# An antibody Fv against a Tepidibacillus Rieske domain-containing protein

The surface covered by this antibody, on a Rieske domain-containing protein from Tepidibacillus, consisted of a helix bearing both acidic and hydrophobic side chains, together with neighbouring strands, loops and the C-terminal tail.

Target sequence: MNRAEFLSQMKKSLLEAAKEFVSPLIEEDVEKIDQLFDEMTGVKRHTLGHLHPKAFIGVKDLFLENRSISLYSNGEEMKALDKTCPICHTFIQWIPFEKKLICLACNKQYFIEKNEGQFVPKFYPLKEKDGKWFVLIEKM

Starting design: VH: EVHLVESGGALVKPGGSLKLSCAASGFTVSEYSMSWVRQTPDKRLEWVATILPSGSITYYPDSVKGQFTISRDNAKNTLYLQMSSLKSEDTAMYYCSIIKNYALQYWGQGTSVTVSS VL: DVLMTQTPLSLPVSLGDQASISCKSSQSLDYGGGFSALEWYLQKPGQSPKLLVYKGSDRGSGVPDRFSGSGSGTDFTLKISRVEAEDLGTYYCFQLRPASSAFGGGTKLEIK

Backbone model:
Amino acid sequence: MNRAEFLSQMKKSLLEAAKEFVSPLIEEDVEKIDQLFDEMTGVKRHTLGHLHPKAFIGVKDLFLENRSISLYSNGEEMKALDKTCPICHTFIQWIPFEKKLICLACNKQYFIEKNEGQFVPKFYPLKEKDGKWFVLIEKM
Amino acid sequence: EVHLVESGGALVKPGGSLKLSCAASGFTVSEYSMSWVRQTPDKRLEWVATILPSGSITYYPDSVKGQFTISRDNAKNTLYLQMSSLKSEDTAMYYCSIIKNYALQYWGQGTSVTVSS
Amino acid sequence: DVLMTQTPLSLPVSLGDQASISCKSSQSLDYGGGFSALEWYLQKPGQSPKLLVYKGSDRGSGVPDRFSGSGSGTDFTLKISRVEAEDLGTYYCFQLRPASSAFGGGTKLEIK
């Protein structure tokens, strides 16, 4: 290893050490930016407590921000959706064995695992941080 | 029905100042962020400012930072843009918009600013 | 600064054709929640811009289902499955971020 190669390697090692030292601060700043994004866009985070994709299979109903919300989990993936029909605004109902939602007023159905149907429910984003899960719901 | 009405656009000389207003009706703005967006004569859209609901947090692109000041009066349901040291490059149609549900949901019709000798 | 590159600049079509517009960002627009912070707007002649798509793929209120947004990370596409006369105008992609919001350069959709 010649002198130039040694100096170049030492410079790279110092740069990587600096990155490792700063990385936790960068991650804290990114989370602050995400919180500002939610505030800027009129969205609230609601904790789901101990509910997470692997915590259950099936449906859990919640009432958040004056909305009826269902959490659906297949044991690997979780989704949050509004329990109102996007077409007629009546409550939609689960048929769990068929993994589907129906709107009795419209006589229409939606299959959640296939993401196919005669309507598409309104979904709410889910976010995970440090093992905790949140649903993001826009202000009314 | 939501209406945003911009006003205060004018013909000004370079180096001049201008204050734009945006009055909202049919919607209470106090809990929502608002933005100014301009459209230059070549039809490009440029974001120029955002203000959060309380009015204490503001954002600007580098192109107008220190030149433009966004403010709001929630009691009057009104947004403002103070522009100073105006240049020909600031010639545009200026729109206000309300940020809601991840997007610029409501837009005004714009007010025209021309900076010319 | 975030750069938004939109192609093509002009897109001539016949009515009933499929149209496709590309938007590329210099930074990832992924947001933790399974969506992208990317929007599409249509501006018809003499009008203000109007929202078509937000969160990368969600249609705005009253937007026909012939409009679809897709993509993630840095690459995004707006598709119109069957162009109608009311779809003519200029399309803009937009990323909404604290301190670094930016529009693409626009794509004019016009009848050839």

All structures were predicted, and every outcome is a computed assessment of the interface, untested by experiment. Numbering runs sequentially along each chain. Antibody residues are marked heavy-chain or light-chain, and unmarked residues belong to the target. Each trial was compared with the working design, the best up to that point.

## Trial 1: heavy-chain S33V/I57A/I99T

Heavy-chain Ser33 lay against Met40 and hydrogen-bonded to its backbone, heavy-chain Ile57 grazed Leu36, and heavy-chain Ile99 rested on Met40 and Thr41. The variant was predicted to bind far worse and was discarded. Its placement was uncertain, though disturbing two partners of Met40 may have been costly.

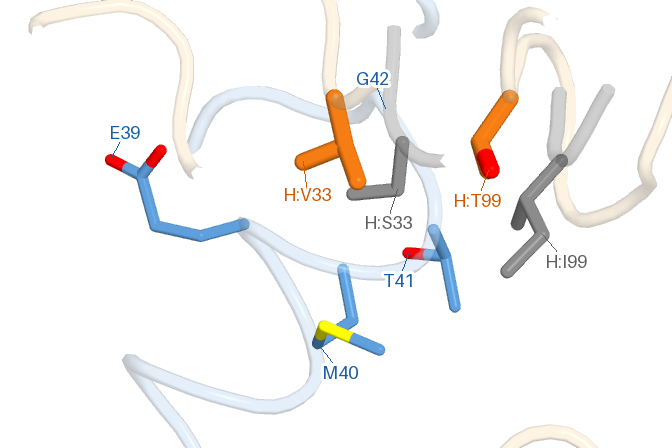
Heavy-chain I99T and S33V near Met40 and Thr41, with old side chains gray, new ones orange and target residues blue. Each close-up shows one of several predicted models, with close polar atoms joined by dashes; a bond that most other predictions lack is treated as absent in the text.

## Trial 2: light-chain G32P/L96F

Light-chain Gly32 brushed Leu126 and Lys127, while light-chain Leu96 contacted Met40. Predicted binding was far weaker, and no reliable pose emerged. Proline may have strained the loop, or phenylalanine may have fitted Met40 poorly.

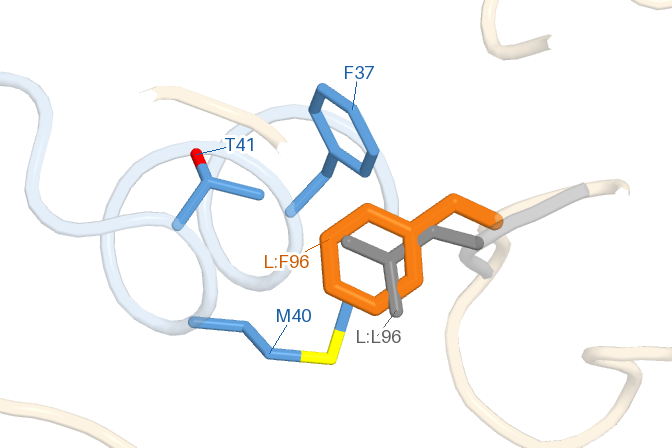
Light-chain L96F, overlaid on the earlier pose, beside Phe37, Met40 and Thr41.

## Trial 3: light-chain G32L/P98G

Light-chain Gly32 sat at the rim, whereas light-chain Pro98 nestled against Leu36, Phe37 and Met40. This pair was predicted to bind far worse. No dependable structure showed why, but glycine would supply neither proline's hydrophobic ring nor its rigidity.

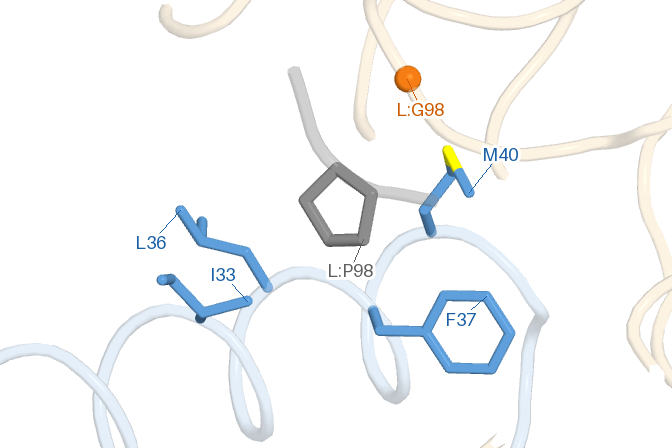
Light-chain P98G beside Ile33, Leu36, Phe37 and Met40.

## Trial 4: light-chain G32I/G33W/K55L

The three original residues made only glancing contact, collectively with Phe123, Pro125, Leu126 and Lys127. Predicted binding was weaker. In a shifted pose, light-chain Trp33 met Val30 and hydrogen-bonded to Asp34, light-chain Leu55 engaged Pro125 and Lys127, and light-chain Ile32 found no steady partner. Light-chain Asp58 gained a salt bridge to Lys127, but lost hydrogen bonds to Asp38, Lys139 and Met140 perhaps outweighed these additions.

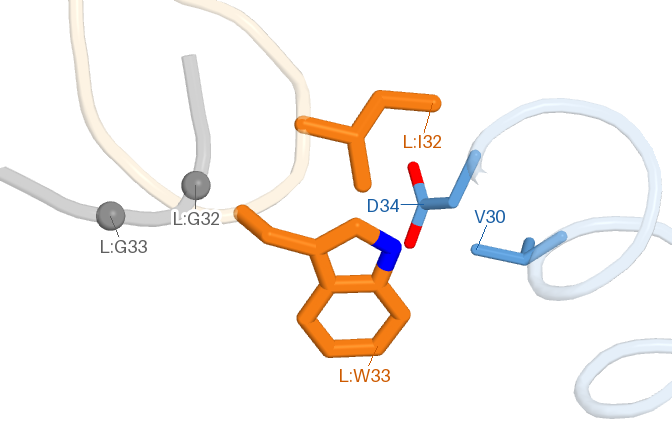
Light-chain G33W and G32I near Val30 and Asp34, with the old binder overlaid on the new pose.

## Trial 5: heavy-chain S33P/Y59H, light-chain Y31D

Heavy-chain Ser33 held Met40, and heavy-chain Tyr59 skimmed Leu36. Light-chain Tyr31 covered Asp34 and Phe37, hydrogen-bonding to Asp38 and the Asp34 backbone. The variant was predicted to bind far worse and could not be placed reliably. A carboxylate facing two target aspartates was one plausible cause.

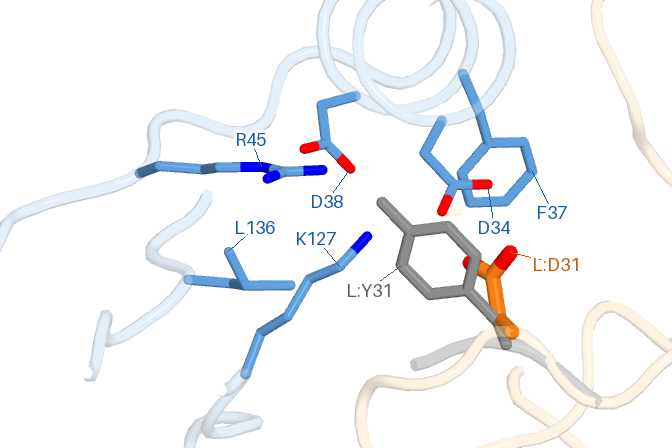
Light-chain Y31D, overlaid on the earlier pose, near Asp34, Phe37 and Asp38.

## Trial 6: heavy-chain S33N/Y102I

Heavy-chain Ser33 adjoined Met40, and heavy-chain Tyr102 lay across Phe37 and Val43. Predicted binding became much weaker, with the pose unresolved. Crowding beside Met40 or loss of the broad aromatic ring could have contributed.

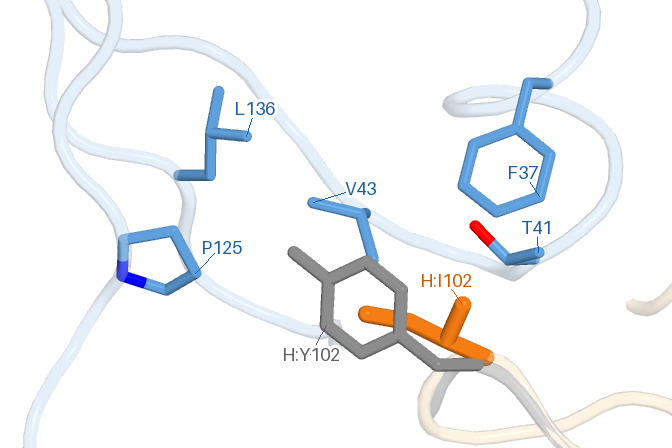
Heavy-chain Y102I, overlaid on the earlier pose, near Phe37, Thr41 and Val43.

## Trial 7: light-chain G33S/L96N

Light-chain Gly33 just reached Pro125 and Leu126, and light-chain Leu96 leaned on Met40. The pair was predicted to bind worse. Its geometry was uncertain, but a polar amide would probably suit methionine less well than leucine did.

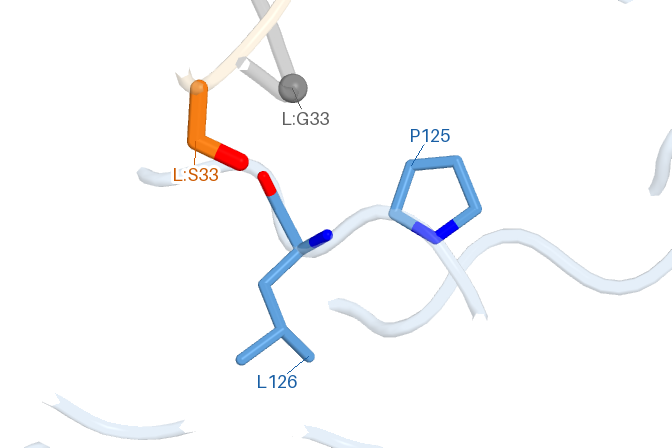
Light-chain G33S, overlaid on the earlier pose, beside Pro125 and Leu126.

## Trial 8: heavy-chain I99E, light-chain G32E/L96F

Heavy-chain Ile99 and light-chain Leu96 both contacted Met40, while light-chain Gly32 bordered Lys127. Predicted binding was far weaker, without a trustworthy pose. Added negative charge may have opposed the acidic helix, although light-chain L96F had already featured in a large predicted loss. The starting sequence remained the working design.

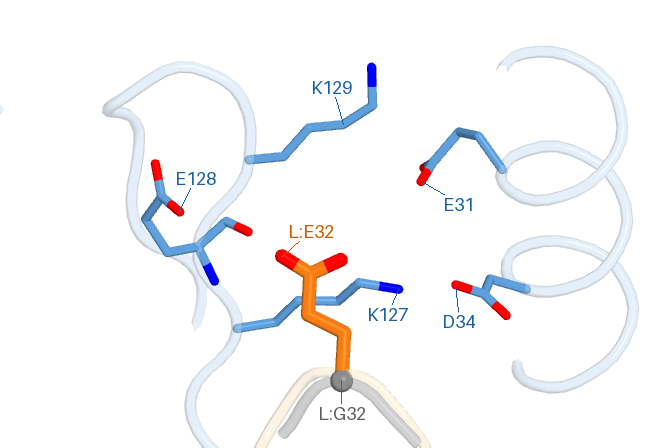
Light-chain G32E, overlaid on the earlier pose, near Glu31, Asp34 and Lys127.

## Trial 9: heavy-chain Y59G, light-chain G33N/K55Y

All three residues were peripheral, heavy-chain Tyr59 near Leu36 and the light-chain pair near Pro125. The variant was predicted to bind far worse. It had no reliable pose, and the faint original contacts did not explain the loss.

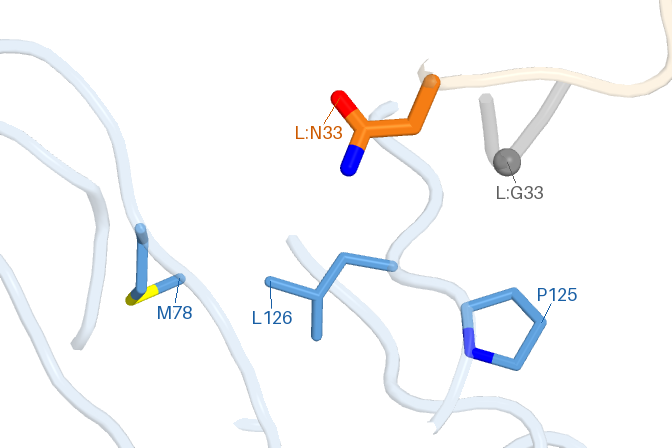
Light-chain G33N, overlaid on the earlier pose, near Met78, Pro125 and Leu126.

## Trial 10: heavy-chain S33G, light-chain R97Y

Heavy-chain Ser33 hydrogen-bonded to Met40, which light-chain Arg97 scarcely reached. Predicted binding was stronger, and both mutations entered the working design. Heavy-chain Gly33 bonded to Met40 backbone to backbone, while light-chain Tyr97 hydrogen-bonded to Asp34 and lay against it and Phe37.

The heavy chain gained contacts with Leu36, Glu39 and Gly42 but lost two hydrogen bonds to the tail. Glycine may have let the helix settle closer, and tyrosine offered both a ring and a hydroxyl to its mixed surface. Their contributions were not separated.

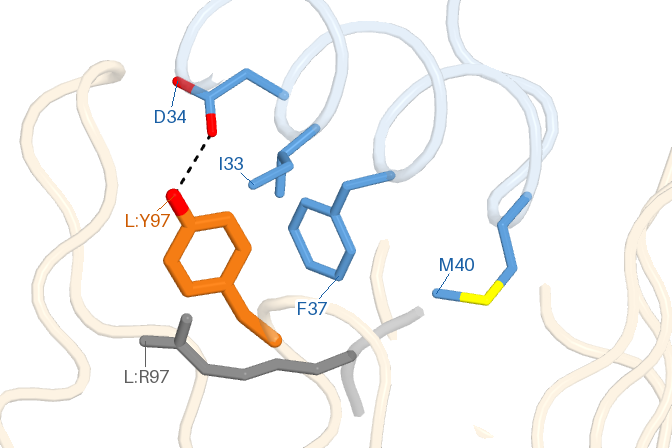
Light-chain R97Y beside Ile33, Asp34, Phe37 and Met40.

## Trial 11: heavy-chain Y32F/K100R

Heavy-chain Tyr32 now rested on Gly42, and heavy-chain Lys100 grazed Thr41 and Glu138. The pair was predicted to bind better and was carried forward. Heavy-chain Phe32 covered Gly42, Lys139 and Met140, while heavy-chain Arg100 hydrogen-bonded to the Lys139 backbone. Renewed contact with the tail apparently outweighed both the arginine's approach to positively charged Arg67 and a lost hydrogen bond from heavy-chain Asn101 to Glu138.

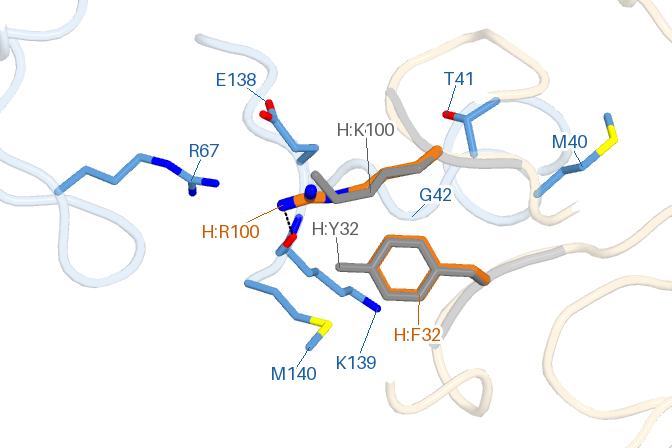
Heavy-chain Y32F and K100R near Gly42, Arg67, Lys139 and Met140, with the old binder overlaid on the new pose.

## Trial 12: light-chain L96I/S100N

Light-chain Leu96 touched Phe37 and Met40, whereas light-chain Ser100 had no consistent partner. Predicted binding was weaker. Light-chain Ile96 kept only Phe37, and light-chain Asn100 remained unengaged. Although light-chain Pro98 picked up Met40, the result suggested that leucine's shape mattered as well as its hydrophobicity.

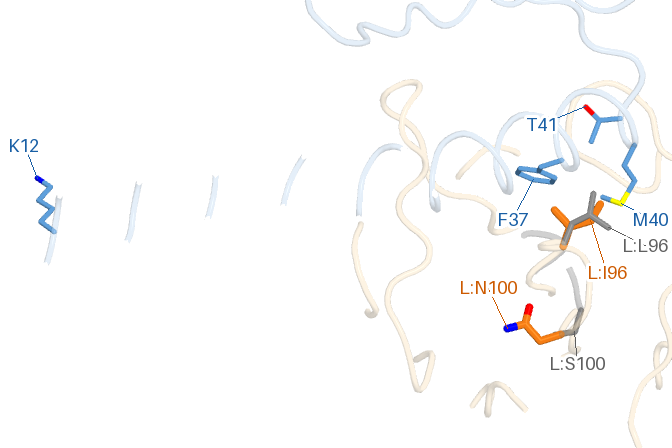
Light-chain L96I and S100N with Lys12, Phe37, Met40 and Thr41.

## Trial 13: heavy-chain F32Y/R100K, light-chain Y97I

Heavy-chain Phe32 and heavy-chain Arg100 held the tail, while light-chain Tyr97 spanned Asp34 and Phe37. The variant was predicted to bind far worse. The two reversions gave up their tail contacts, and light-chain Ile97 made no lasting contact. Loosening two regions together probably cost more than a restored hydrogen bond to Glu138 repaid.

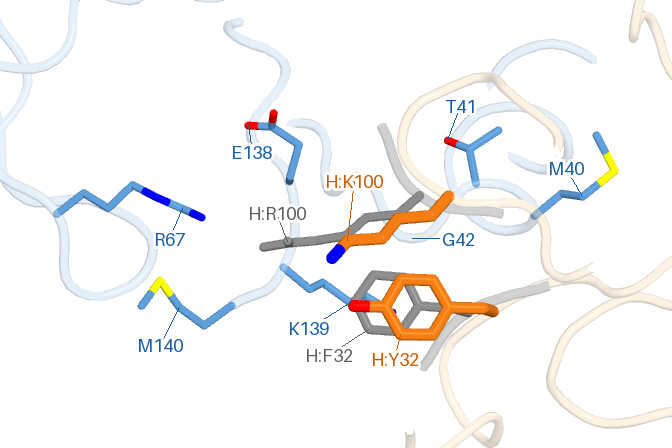
Heavy-chain F32Y and R100K near Gly42, Glu138, Lys139 and Met140.

## Trial 14: light-chain G33Q/L96W

Light-chain Gly33 skirted Pro125, Leu126 and Leu136, and light-chain Leu96 sat against Phe37 and Met40. Predicted binding was much weaker. Light-chain Gln33 formed a backbone hydrogen bond with Leu126, and light-chain Trp96 kept both hydrophobic partners. Heavy-chain contacts with Glu138 and Lys139 were lost, however, hinting that the added bulk disturbed the fit elsewhere.

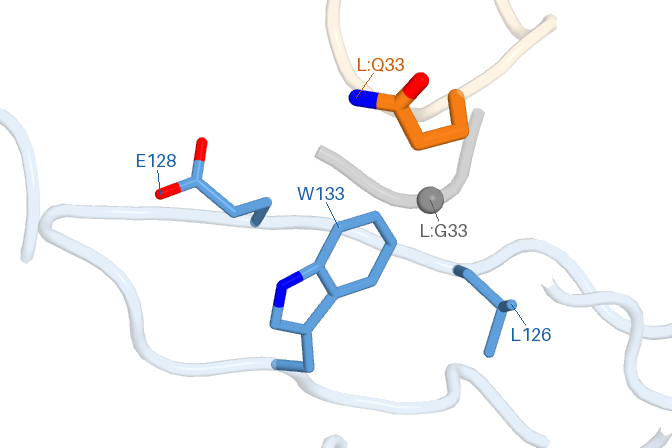
Light-chain G33Q near Leu126, Glu128 and Trp133, with the old binder overlaid on the new pose.

## Trial 15: light-chain G32S/G33Y/Y97L

The two glycines lay loosely near Asp34, Lys127 and Leu136, while light-chain Tyr97 hydrogen-bonded to Asp34 and touched Phe37. This combination was predicted to bind better and became the working design. Light-chain Ser32 hydrogen-bonded to Asp34, and light-chain Tyr33 spread over Asp34, Lys127 and Leu136 while bonding to Asp38. Light-chain Leu97 only brushed Met40.

Light-chain Tyr31 switched its hydrogen bond from Asp38 to Asp34, and heavy-chain Tyr102 also released Asp38. The light-chain loop's hydroxyl groups thus served both aspartates, which may have made light-chain Tyr97 dispensable.

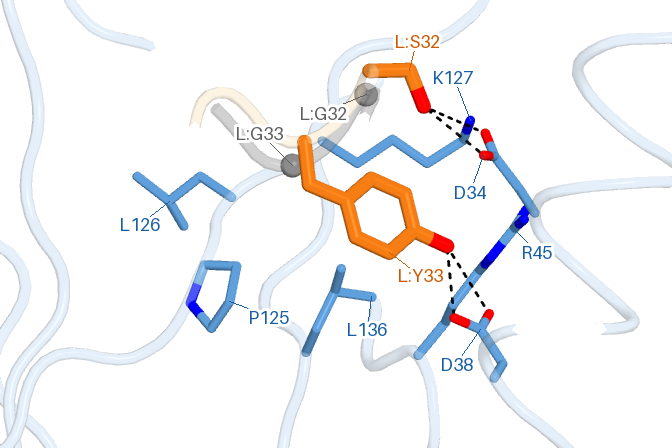
Light-chain G33Y and G32S near Asp34, Asp38, Lys127 and Leu136.

## Trial 16: light-chain Y31I/Y33E/L97R

The two tyrosines hydrogen-bonded to Asp34 and Asp38 respectively, and light-chain Leu97 grazed Met40. Predicted binding was weaker, so the mutations were dropped. Light-chain Ile31 retained only Phe37, and light-chain Arg97 stayed marginal. Light-chain Glu33 touched Leu136 and formed a salt bridge with Lys127, but lay close to both aspartates. Repulsion and lost hydrogen bonds probably outweighed that bridge.

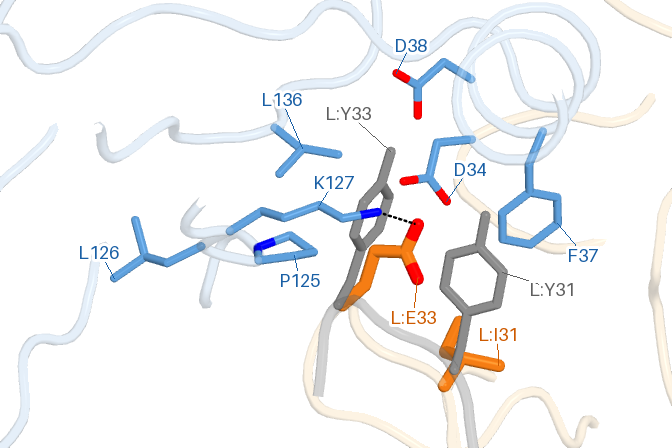
Light-chain Y33E and Y31I near Asp34, Phe37, Asp38 and Lys127.

## The resulting design

The best design came from trial 15 and was predicted to bind far better than the start. It carried heavy-chain Y32F/S33G/K100R and light-chain G32S/G33Y/R97L.

Final design: VH: EVHLVESGGALVKPGGSLKLSCAASGFTVSEFGMSWVRQTPDKRLEWVATILPSGSITYYPDSVKGQFTISRDNAKNTLYLQMSSLKSEDTAMYYCSIIRNYALQYWGQGTSVTVSS VL: DVLMTQTPLSLPVSLGDQASISCKSSQSLDYSYGFSALEWYLQKPGQSPKLLVYKGSDRGSGVPDRFSGSGSGTDFTLKISRVEAEDLGTYYCFQLLPASSAFGGGTKLEIK

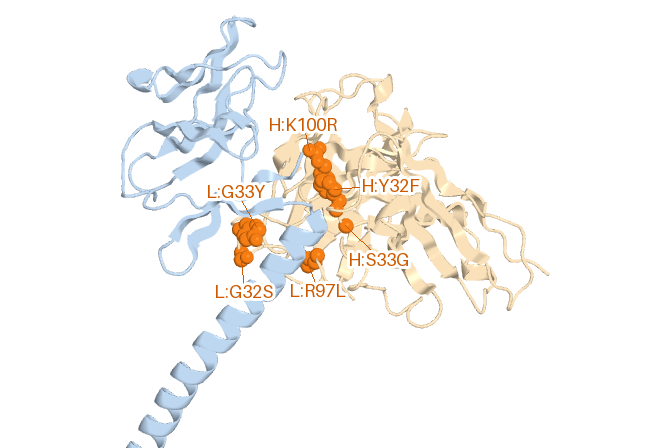
The final complex, with the target pale blue, the binder pale orange and side chains that differ from the start as orange spheres.

## What this target wants from a binder

The predictions favored a close hydrophobic fit around Met40 and Phe37. Heavy-chain Leu52, heavy-chain Ile99 and light-chain Leu96 surrounded the methionine, while heavy-chain Tyr102 and the rings at light-chain positions 31, 35 and 98 met the phenylalanine. Backbone hydrogen bonds from heavy-chain Gly33 and heavy-chain Asn101 secured the helix end.

Around this core, they favored neutral hydroxyl-bearing side chains at light-chain positions 31 to 33, facing Asp34 and Asp38. At the tail, they preferred heavy-chain Phe32 together with heavy-chain Arg100.

They disfavored variants that added carboxylates near the acidic helix, enlarged heavy-chain residue 33, made heavy-chain residue 99 polar or replaced light-chain Leu96. Because mutations always came in groups, these preferences remain inferences from recurring patterns.